# Recognizing Actin-related protein 2/3 complex subunit 5: a two-helix minibinder, residue by residue

The target is Actin-related protein 2/3 complex subunit 5 from Euteleostomi. Every structure, contact and binding effect described here is inferred by computation; none has been observed in an experiment.

Target sequence: LLFTGNMTAALQAALKNPPINTKSQSVKDRAESIVLKVLISFKASDIEKAVQSLDKNGVDLLMKYIYKGFESPSDNSSAVLLQWHEKALAAGGVGSIVRVLTARKTV

Starting binder sequence: QNSSSESEKEKEKEERKKERRKLIRIIKKDLKIQEEMLYAYKKIAKEDDEGAEEIKEIISEIENIMRFFRRERRKLKRA

In silico complex, binder last:
Amino acid sequence: LLFTGNMTAALQAALKNPPINTKSQSVKDRAESIVLKVLISFKASDIEKAVQSLDKNGVDLLMKYIYKGFESPSDNSSAVLLQWHEKALAAGGVGSIVRVLTARKTV
Amino acid sequence: QNSSSESEKEKEKEERKKERRKLIRIIKKDLKIQEEMLYAYKKIAKEDDEGAEEIKEIISEIENIMRFFRRERRKLKRA
């Protein structure tokens, strides 16, 4: 309860206020780091439920951060990010990937 | 630790092997999607000068992700 609820709430909070109104790269980098830290902290068995708790905009934003993680991978994060990608793709479809790739200049 | 521990180690080894196979399957699906997108964007870039720079950036991003996926697949197959 506490473990699972805290992680999903942390994810939703991290995704709720993306820094789209700032031109500061350091603010965007910090937000990315926070989201990636949350994603990496999940057990693989909890990922599907967390993705299913997000609305469409949340899934799209999640996919953006997943792809940013792929750009700067670490050995410990890759397996978890791949599983996040599988579940996010199931929820948002190929369209979510297309939207990420065509909109990456803004994030 | 003991003979019971040896049986537990064998089960853990098989579970890690299953997890590696699952991750390889995920990568295969992802690479196929990326390859299809790459083909589509390369075709657009060839036929549309107006958006070429932006499309080239998208193509480069797809190629980087595919290189990452191929590297991860190699690591998993070696383990």
């Amino acid at each position: 309860l506490l473990f699972t609820g805290n992680m999903t709430a942390a994810l939703q909070a991290a995704l709720k206020n993306p820094p789209i109104n700032t031109k500061s790269q350091s603010v965007k980098d910090r937000a990315e780091s926070i989201v990636l830290k949350v994603l990496i902290s999940f057990k693989a068995s909890d990922i599907e439920k967390a993705v299913q708790s997000l609305d469409k905009n949340g899934v799209d934003l999640l996919m953006k951060y997943i792809y940013k993680g792929f750009e700067s991978p670490s050995d410990n994060s890759s397996a978890v990010l791949l599983q996040w990608h599988e579940k996010a793709l199931a929820a948002g479809g190929v369209g979510s990937i297309v939207r990420v790739l065509t909109a990456r200049k803004t994030v | 630790q003991n003979s019971s521990s040896e049986s537990e180690k064998e089960k853990e080894k098989e579970e890690r092997k299953k997890e590696r196979r699952k991750l390889i399957r995920i990568i295969k699906k992802d690479l196929k999607i990326q390859e299809e997108m790459l083909y589509a964007y390369k075709k657009i870039a060839k036929e549309d000068d107006e958006g070429a720079e932006e499309i080239k950036e998208i193509i480069s991003e797809i190629e980087n992700i595919m290189r990452f996926f191929r590297r991860e697949r190699r690591k998993l197959k070696r383990a």

## I26→K

If I26→K is made, the binder is predicted to bind the target worse, so the starting design remains the running best. I26 sits on the binder's first helix, where its greasy side chain lies against the target's L82, Q83 and E86. The model gives K26 no dependable placement, so its new contacts cannot be read. A likely reason for the loss is that lysine brings a charge to a spot where isoleucine was covering the nonpolar L82, even with the target's acidic E86 nearby.

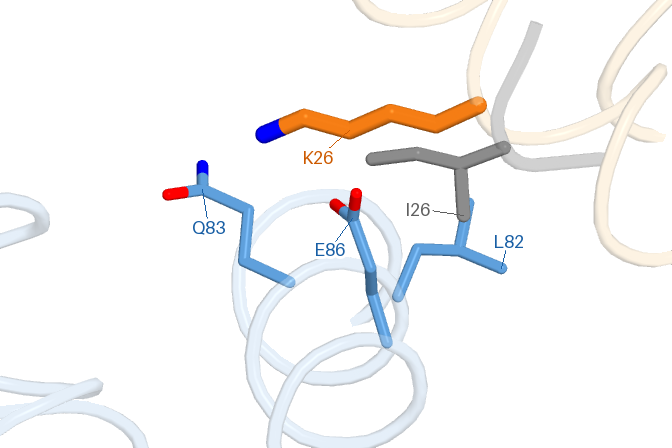
Close-up of I26→K, with the old side chain in gray, the new one in orange and the target's L82, Q83 and E86 in blue. Dashes in these pictures mark polar contacts in a single prediction; a bond that most other predictions lack is treated as absent in the text.

## I65→V + R71→K

Grafting I65→V + R71→K onto the running best is expected to loosen its grip on the target, and neither mutation is kept. Both positions are on the binder's second helix. I65 rests against the target's Y67 and F70, while R71 makes only slight contact with the target's P73. Neither replacement is placed reliably. Valine is smaller than isoleucine and may fill the space beside the two aromatic rings less well, but the mutations arrive together, so the loss cannot be assigned to either one.

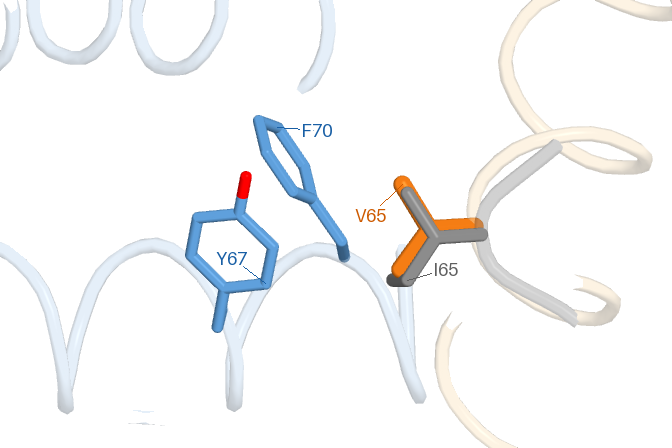
Close-up of I65→V beside the target's Y67 and F70.

## K22→H + E61→R

Versus the running best, the K22→H + E61→R variant is probably the stronger binder, and it becomes the new running best. On the first helix, K22 only grazes the target's Q83, whereas H22 hydrogen-bonds to the target's E86. On the second helix, E61 has little contact with the target's L101 and R104. R61 forms a salt bridge with the target's E71, hydrogen-bonds to the backbone of V100 and L101, and lies against L101. The binder's I65 also gains contact with E71. Replacing a negative charge with a positive one near E71 plausibly helps, though the share owed to each mutation is unknown.

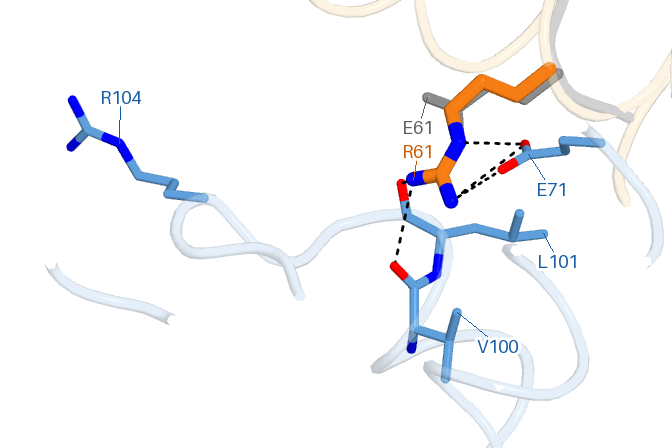
Close-up of E61→R with the target's E71, V100, L101 and R104.

## K75→N

If K75→N is made, the binder is predicted to bind the target worse, and lysine stays. K75 lies toward the end of the binder's second helix, where it forms a salt bridge with the target's D75. N75 has no lasting contact with the target. Asparagine is shorter and carries no charge, so it cannot replace that ionic pairing, which is the probable reason for the decline.

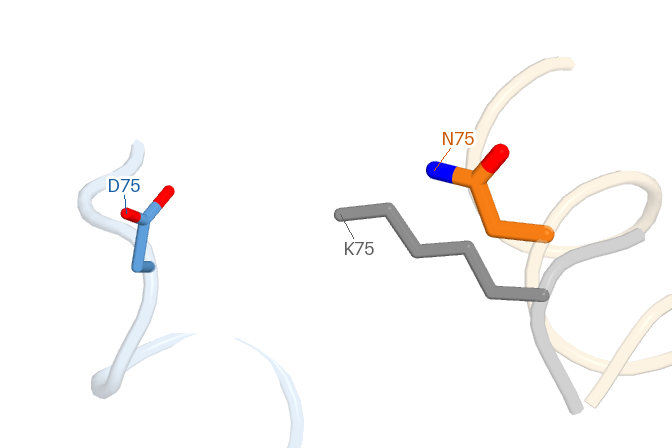
Close-up of K75→N near the target's D75.

## Y41→W + F68→I

Grafting Y41→W + F68→I onto the running best is expected to loosen its grip on the target by a large margin, so both are dropped. Y41, on the first helix, has only light contact with the target's V98 and T102. F68, on the second, nestles against the target's F70 and S78. The model places neither new side chain with confidence. Losing the aromatic ring at position 68, next to the target's own F70, may contribute, but the pair does not show how much of the damage comes from W41.

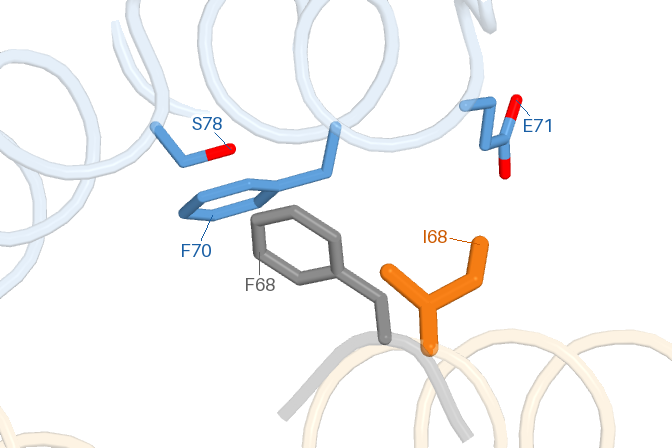
Close-up of F68→I with the target's F70, E71 and S78.

## F69→I

Versus the running best, the F69→I variant is probably the weaker binder, and by a large margin; phenylalanine is retained. F69 is on the binder's second helix, with its ring in contact with the target's F70 and L82. I69 has no trustworthy position in the model. Isoleucine is still nonpolar, so greasiness alone does not seem to be enough here. The likelier loss is the broad, flat aromatic surface that F69 offers to F70 and L82.

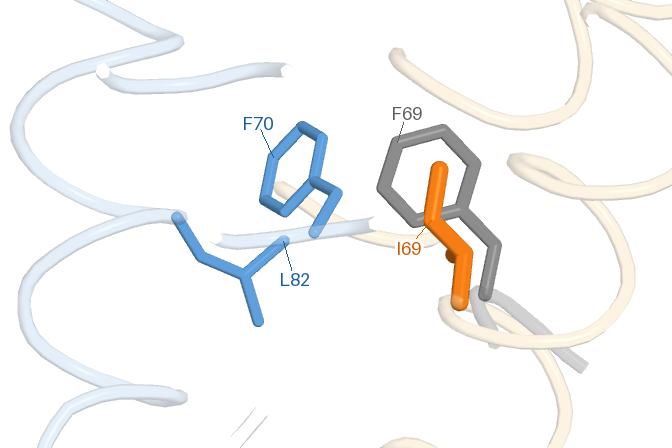
Close-up of F69→I beside the target's F70 and L82.

## E72→L

If E72→L is made, the binder is predicted to bind the target far worse, and the running best is unchanged. E72, on the second helix, hydrogen-bonds to the target's S78 and lies close against it. The pose of L72 is too uncertain to interpret. Even so, a leucine side chain cannot hydrogen-bond, so the exchange presumably leaves the polar S78 without its partner.

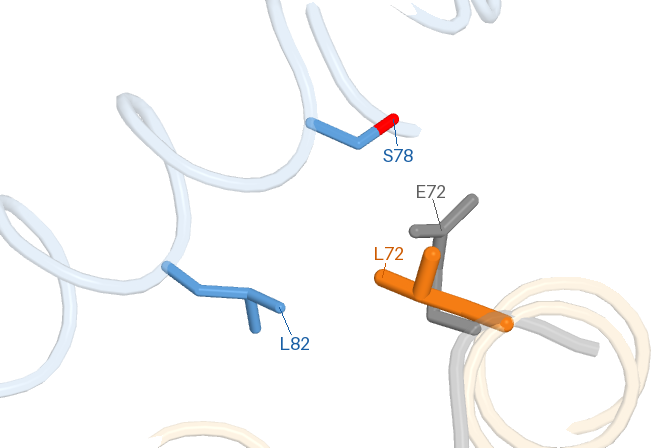
Close-up of E72→L near the target's S78 and L82.

## I58→L

Grafting I58→L onto the running best is expected to loosen its grip on the target severely, so isoleucine stays. I58 is on the second helix, in contact with the target's T102. L58 has no clear placement. The size of this effect is hard to explain: leucine is as nonpolar as isoleucine and equally large, and the contacts do not show what goes wrong.

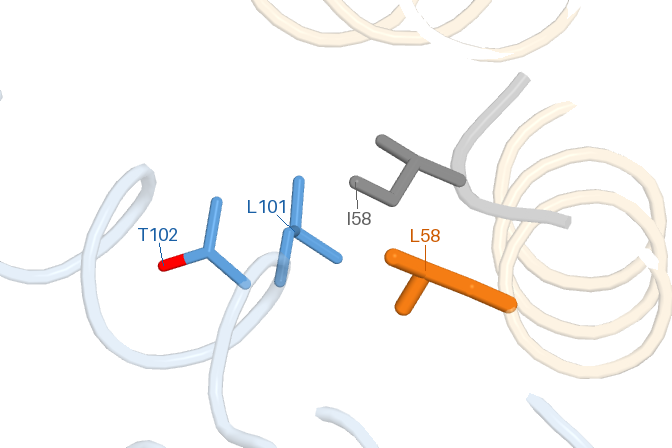
Close-up of I58→L with the target's L101 and T102.

## F68→Y

Versus the running best, the F68→Y variant is probably the weaker binder, and phenylalanine remains at position 68. This time the mutation stands alone. F68 touches the target's F70 and S78; Y68 keeps its contact with F70 but exchanges S78 for P73. The aromatic ring is still present, so the added polar hydroxyl is the likely source of trouble, perhaps by shifting the side chain away from its earlier neighbors.

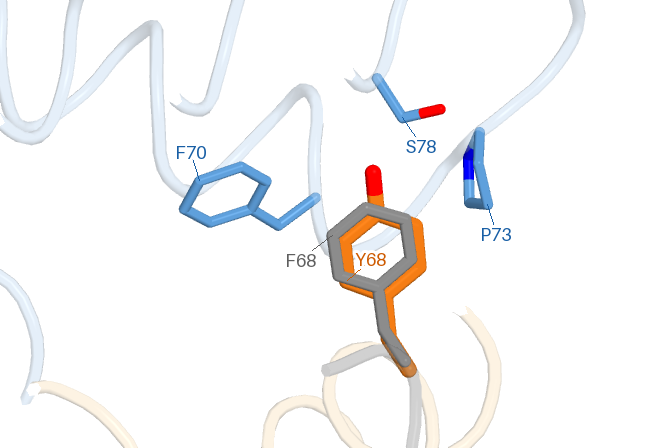
Close-up of F68→Y with the target's F70, P73 and S78.

## E19→I

If E19→I is made, the binder is predicted to bind the target worse, and the mutation is not carried forward. E19 is on the first helix, where it hydrogen-bonds to the target's Q83. I19 finds no stable contact. The chemistry offers a simple reading: a nonpolar side chain cannot hydrogen-bond to glutamine's polar side chain.

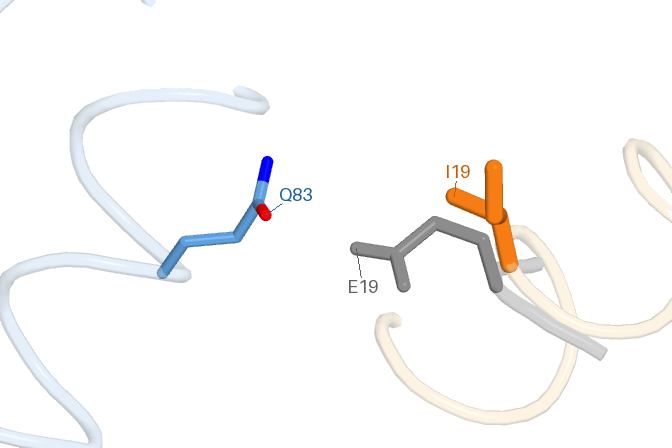
Close-up of E19→I near the target's Q83.

## E72→Q

Grafting E72→Q onto the running best is expected to loosen its grip on the target, so glutamate is kept. As before, E72 starts with a hydrogen bond and close contact to the target's S78. Q72 retains only a faint touch. Glutamine is similar in size to glutamate and can still hydrogen-bond, which suggests that the negative charge matters at this position as well as the polarity.

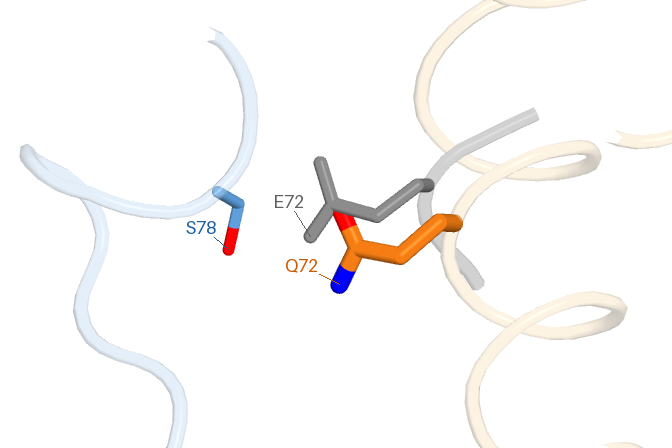
Close-up of E72→Q beside the target's S78.

## R61→Y + I65→V

Versus the running best, the R61→Y + I65→V variant is probably a much weaker binder, and neither mutation is kept. R61 brings its salt bridge to the target's E71, its hydrogen bonds to the backbone of V100 and L101, and its contact with L101. I65 lies against the target's Y67 and E71. Neither new side chain has a reliable pose. Tyrosine lacks the positive charge that pairs with E71, a probable cost, but the smaller V65 may also contribute.

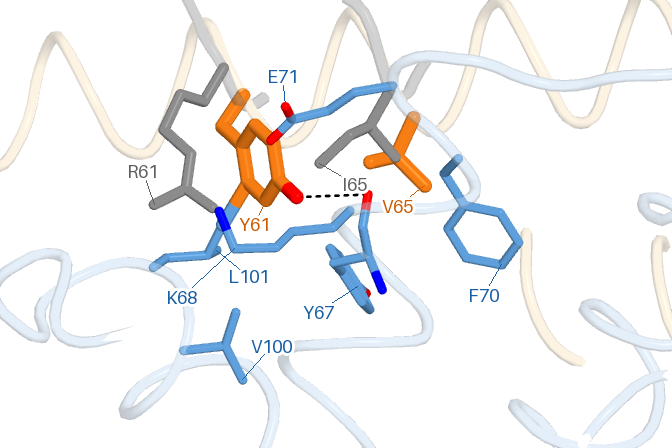
Close-up of R61→Y + I65→V with the target's Y67, K68, F70, E71, V100 and L101.

## E54→H

If E54→H is made, the binder is predicted to bind the target far better, and the running best now carries H54. This position is near the start of the second helix, and E54 has no lasting contact with the target in the preceding design. H54 hydrogen-bonds to the backbone of the target's T102 and rests against R104. Histidine combines a ring with polar atoms, which may let it make both contacts at once.

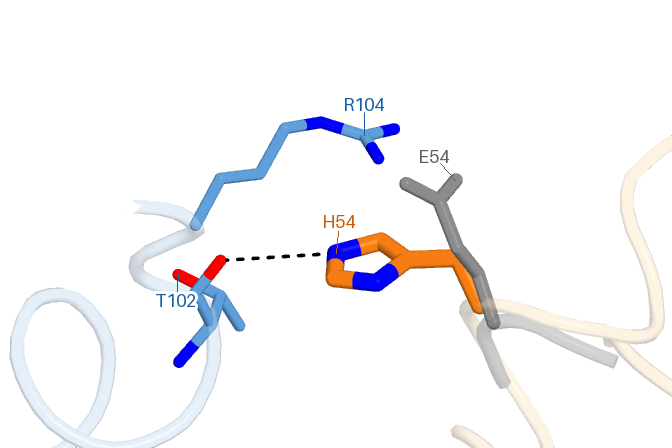
Close-up of E54→H with the target's T102 and R104.

## S60→R

Grafting S60→R onto the running best is expected to leave its grip on the target about the same, so S60 stays. This second-helix residue has no steady contact with the target, and neither does R60. A long, charged side chain seems to make little difference where it meets no partner.

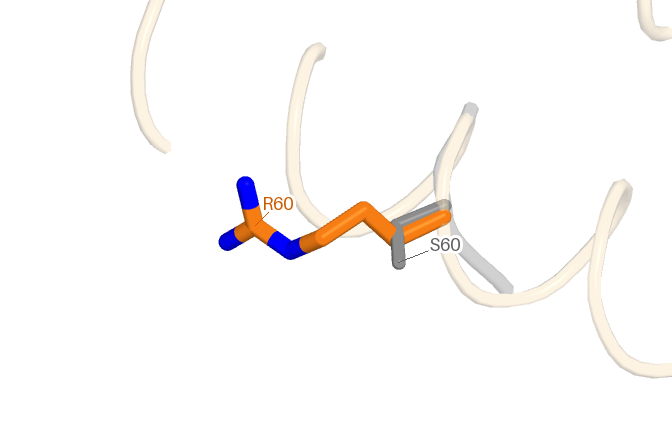
Close-up of S60→R, with no target residue near enough to be drawn.

## F69→Y

Versus the running best, the F69→Y variant is probably the stronger binder, and Y69 is carried forward. The new side chain keeps the contacts with the target's F70 and L82. Elsewhere, the binder's K29 meets L89, D30 gains a hydrogen bond to Y67, and Y41 settles against T102, while R61 loses its hydrogen bond to the backbone of L101. Tyrosine preserves the aromatic ring, which fits the steep loss seen with I69. The contacts do not settle how its hydroxyl helps.

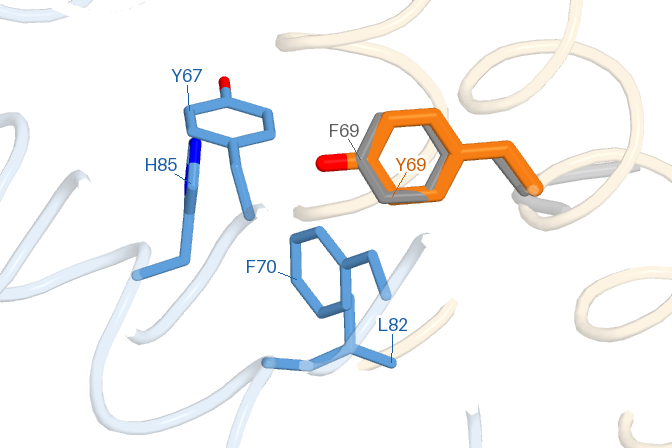
Close-up of F69→Y with the target's Y67, F70, L82 and H85.

## S7→G

If S7→G is made, the binder is predicted to bind the target about equally well, and the serine is left in place. Position 7 is near the start of the first helix, away from the target, and neither S7 nor G7 makes steady contact. With no interaction to lose, the small change in size and polarity has little apparent consequence.

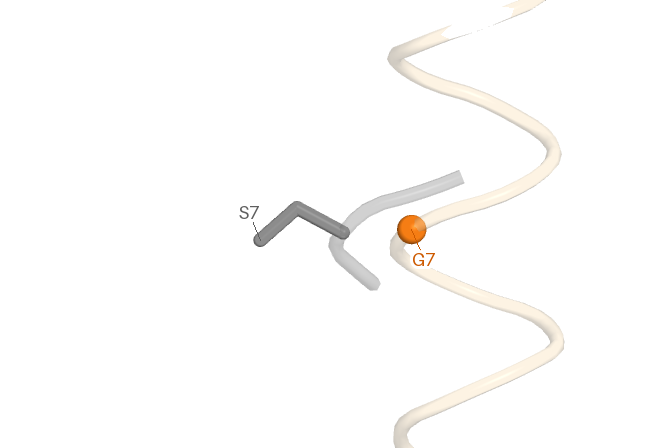
Close-up of S7→G, with no target residue near enough to be drawn.

## I58→V + R78→A

Grafting I58→V + R78→A onto the running best is expected to leave its grip on the target about the same, and neither is carried forward. V58 keeps I58's contact with the target's T102, while position 78, near the end of the second helix, has no steady contact in either form. The binder's R61 shifts: it loses its salt bridge to E71 and its hydrogen bond to the backbone of V100, but gains hydrogen bonds to the backbone of L101 and A103. I65 also loses contact with E71. These exchanges may offset one another, though separate effects of the two mutations could be hidden.

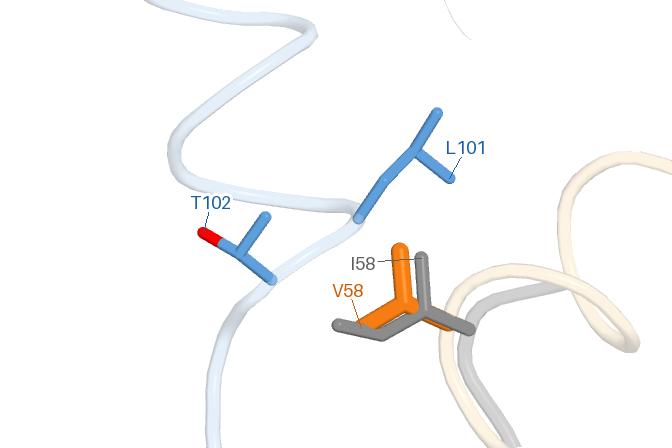
Close-up of I58→V with the target's L101 and T102.

## D30→L

Versus the running best, the D30→L variant is probably a far weaker binder, so aspartate stays. D30, midway along the first helix, hydrogen-bonds to the target's Y67 and H85 and lies against H85. L30 has no dependable pose. Leucine has neither the charge nor the polarity to replace those hydrogen bonds, which plausibly accounts for much of the loss.

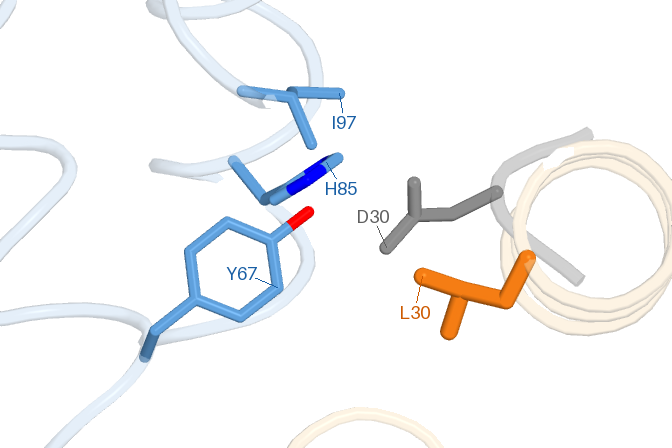
Close-up of D30→L, laid onto the earlier design's pose, with the target's Y67, H85 and I97.

## E12→A

If E12→A is made, the binder is predicted to bind the target about equally well, and E12 is retained. This first-helix position has no steady target contact before or after the mutation. The binder's distant K75 regains its salt bridge with the target's D75, yet the predicted binding hardly moves, so that contact's reappearance brings no clear benefit here.

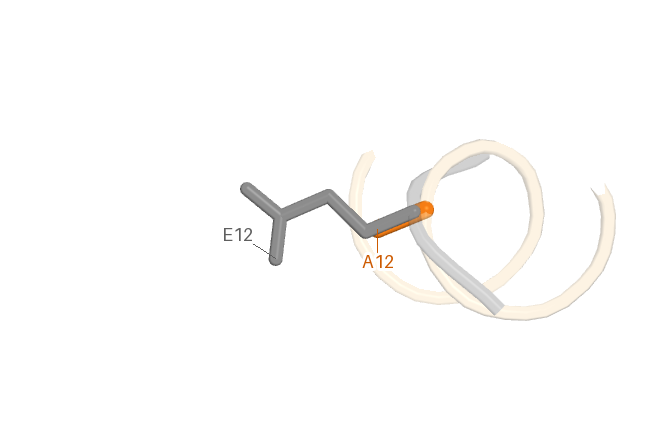
Close-up of E12→A, with no target residue near enough to be drawn.

## The resulting design

The overall best is the design carrying K22→H, E61→R, E54→H and F69→Y, and it is predicted to bind far better than the starting design.

Final binder sequence: QNSSSESEKEKEKEERKKERRHLIRIIKKDLKIQEEMLYAYKKIAKEDDEGAEHIKEIISRIENIMRFYRRERRKLKRA

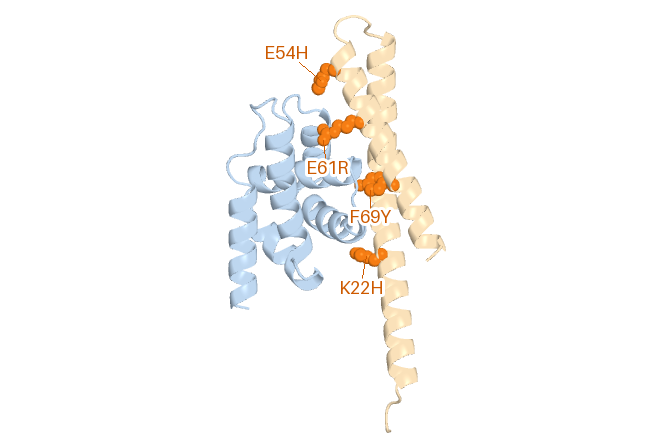
The whole final complex, with the target in pale blue, the binder in pale orange and the side chains that differ from the start shown as orange spheres.

## What this target wants from a binder

The predictions favor two helices that combine a nonpolar core with well-placed polar partners. On the first helix, I26 should stay nonpolar against the target's L82; lysine is disfavored. L23, I27, I33 and M37 add further nonpolar contacts, though none of them is tested here. Around this strip, E19 suits Q83 and D30 suits Y67 and H85, and a greasy replacement at either position is predicted to cost binding. H22 faces E86, but its benefit is not separated from that of R61.

On the second helix, the predictions favor aromatic rings at positions 68 and 69, with different needs. Position 68 favors phenylalanine over tyrosine, while position 69 favors tyrosine over phenylalanine and strongly disfavors isoleucine. E72 should keep both its polarity and its negative charge beside S78. H54 is the clearest single gain, reaching the T102 backbone and R104. A positive charge at position 61 suits E71, although both tests there include a second mutation.

Some advice needs more caution. Position 58 disfavors leucine but appears to tolerate valine, at least alongside R78→A. Valine at position 65 appears only in losing pairs, so keeping isoleucine is prudent rather than proven. Asparagine at position 75 is unfavorable, yet the lysine's salt bridge to D75 comes and goes among designs of similar predicted strength. At positions 7, 12 and 60, which stay clear of the target, the mutations tried change little. The predictions therefore favor spending mutations where a side chain can meet a suitable partner, and avoiding swaps that strip charge, polarity or aromatic surface from contacts already in place.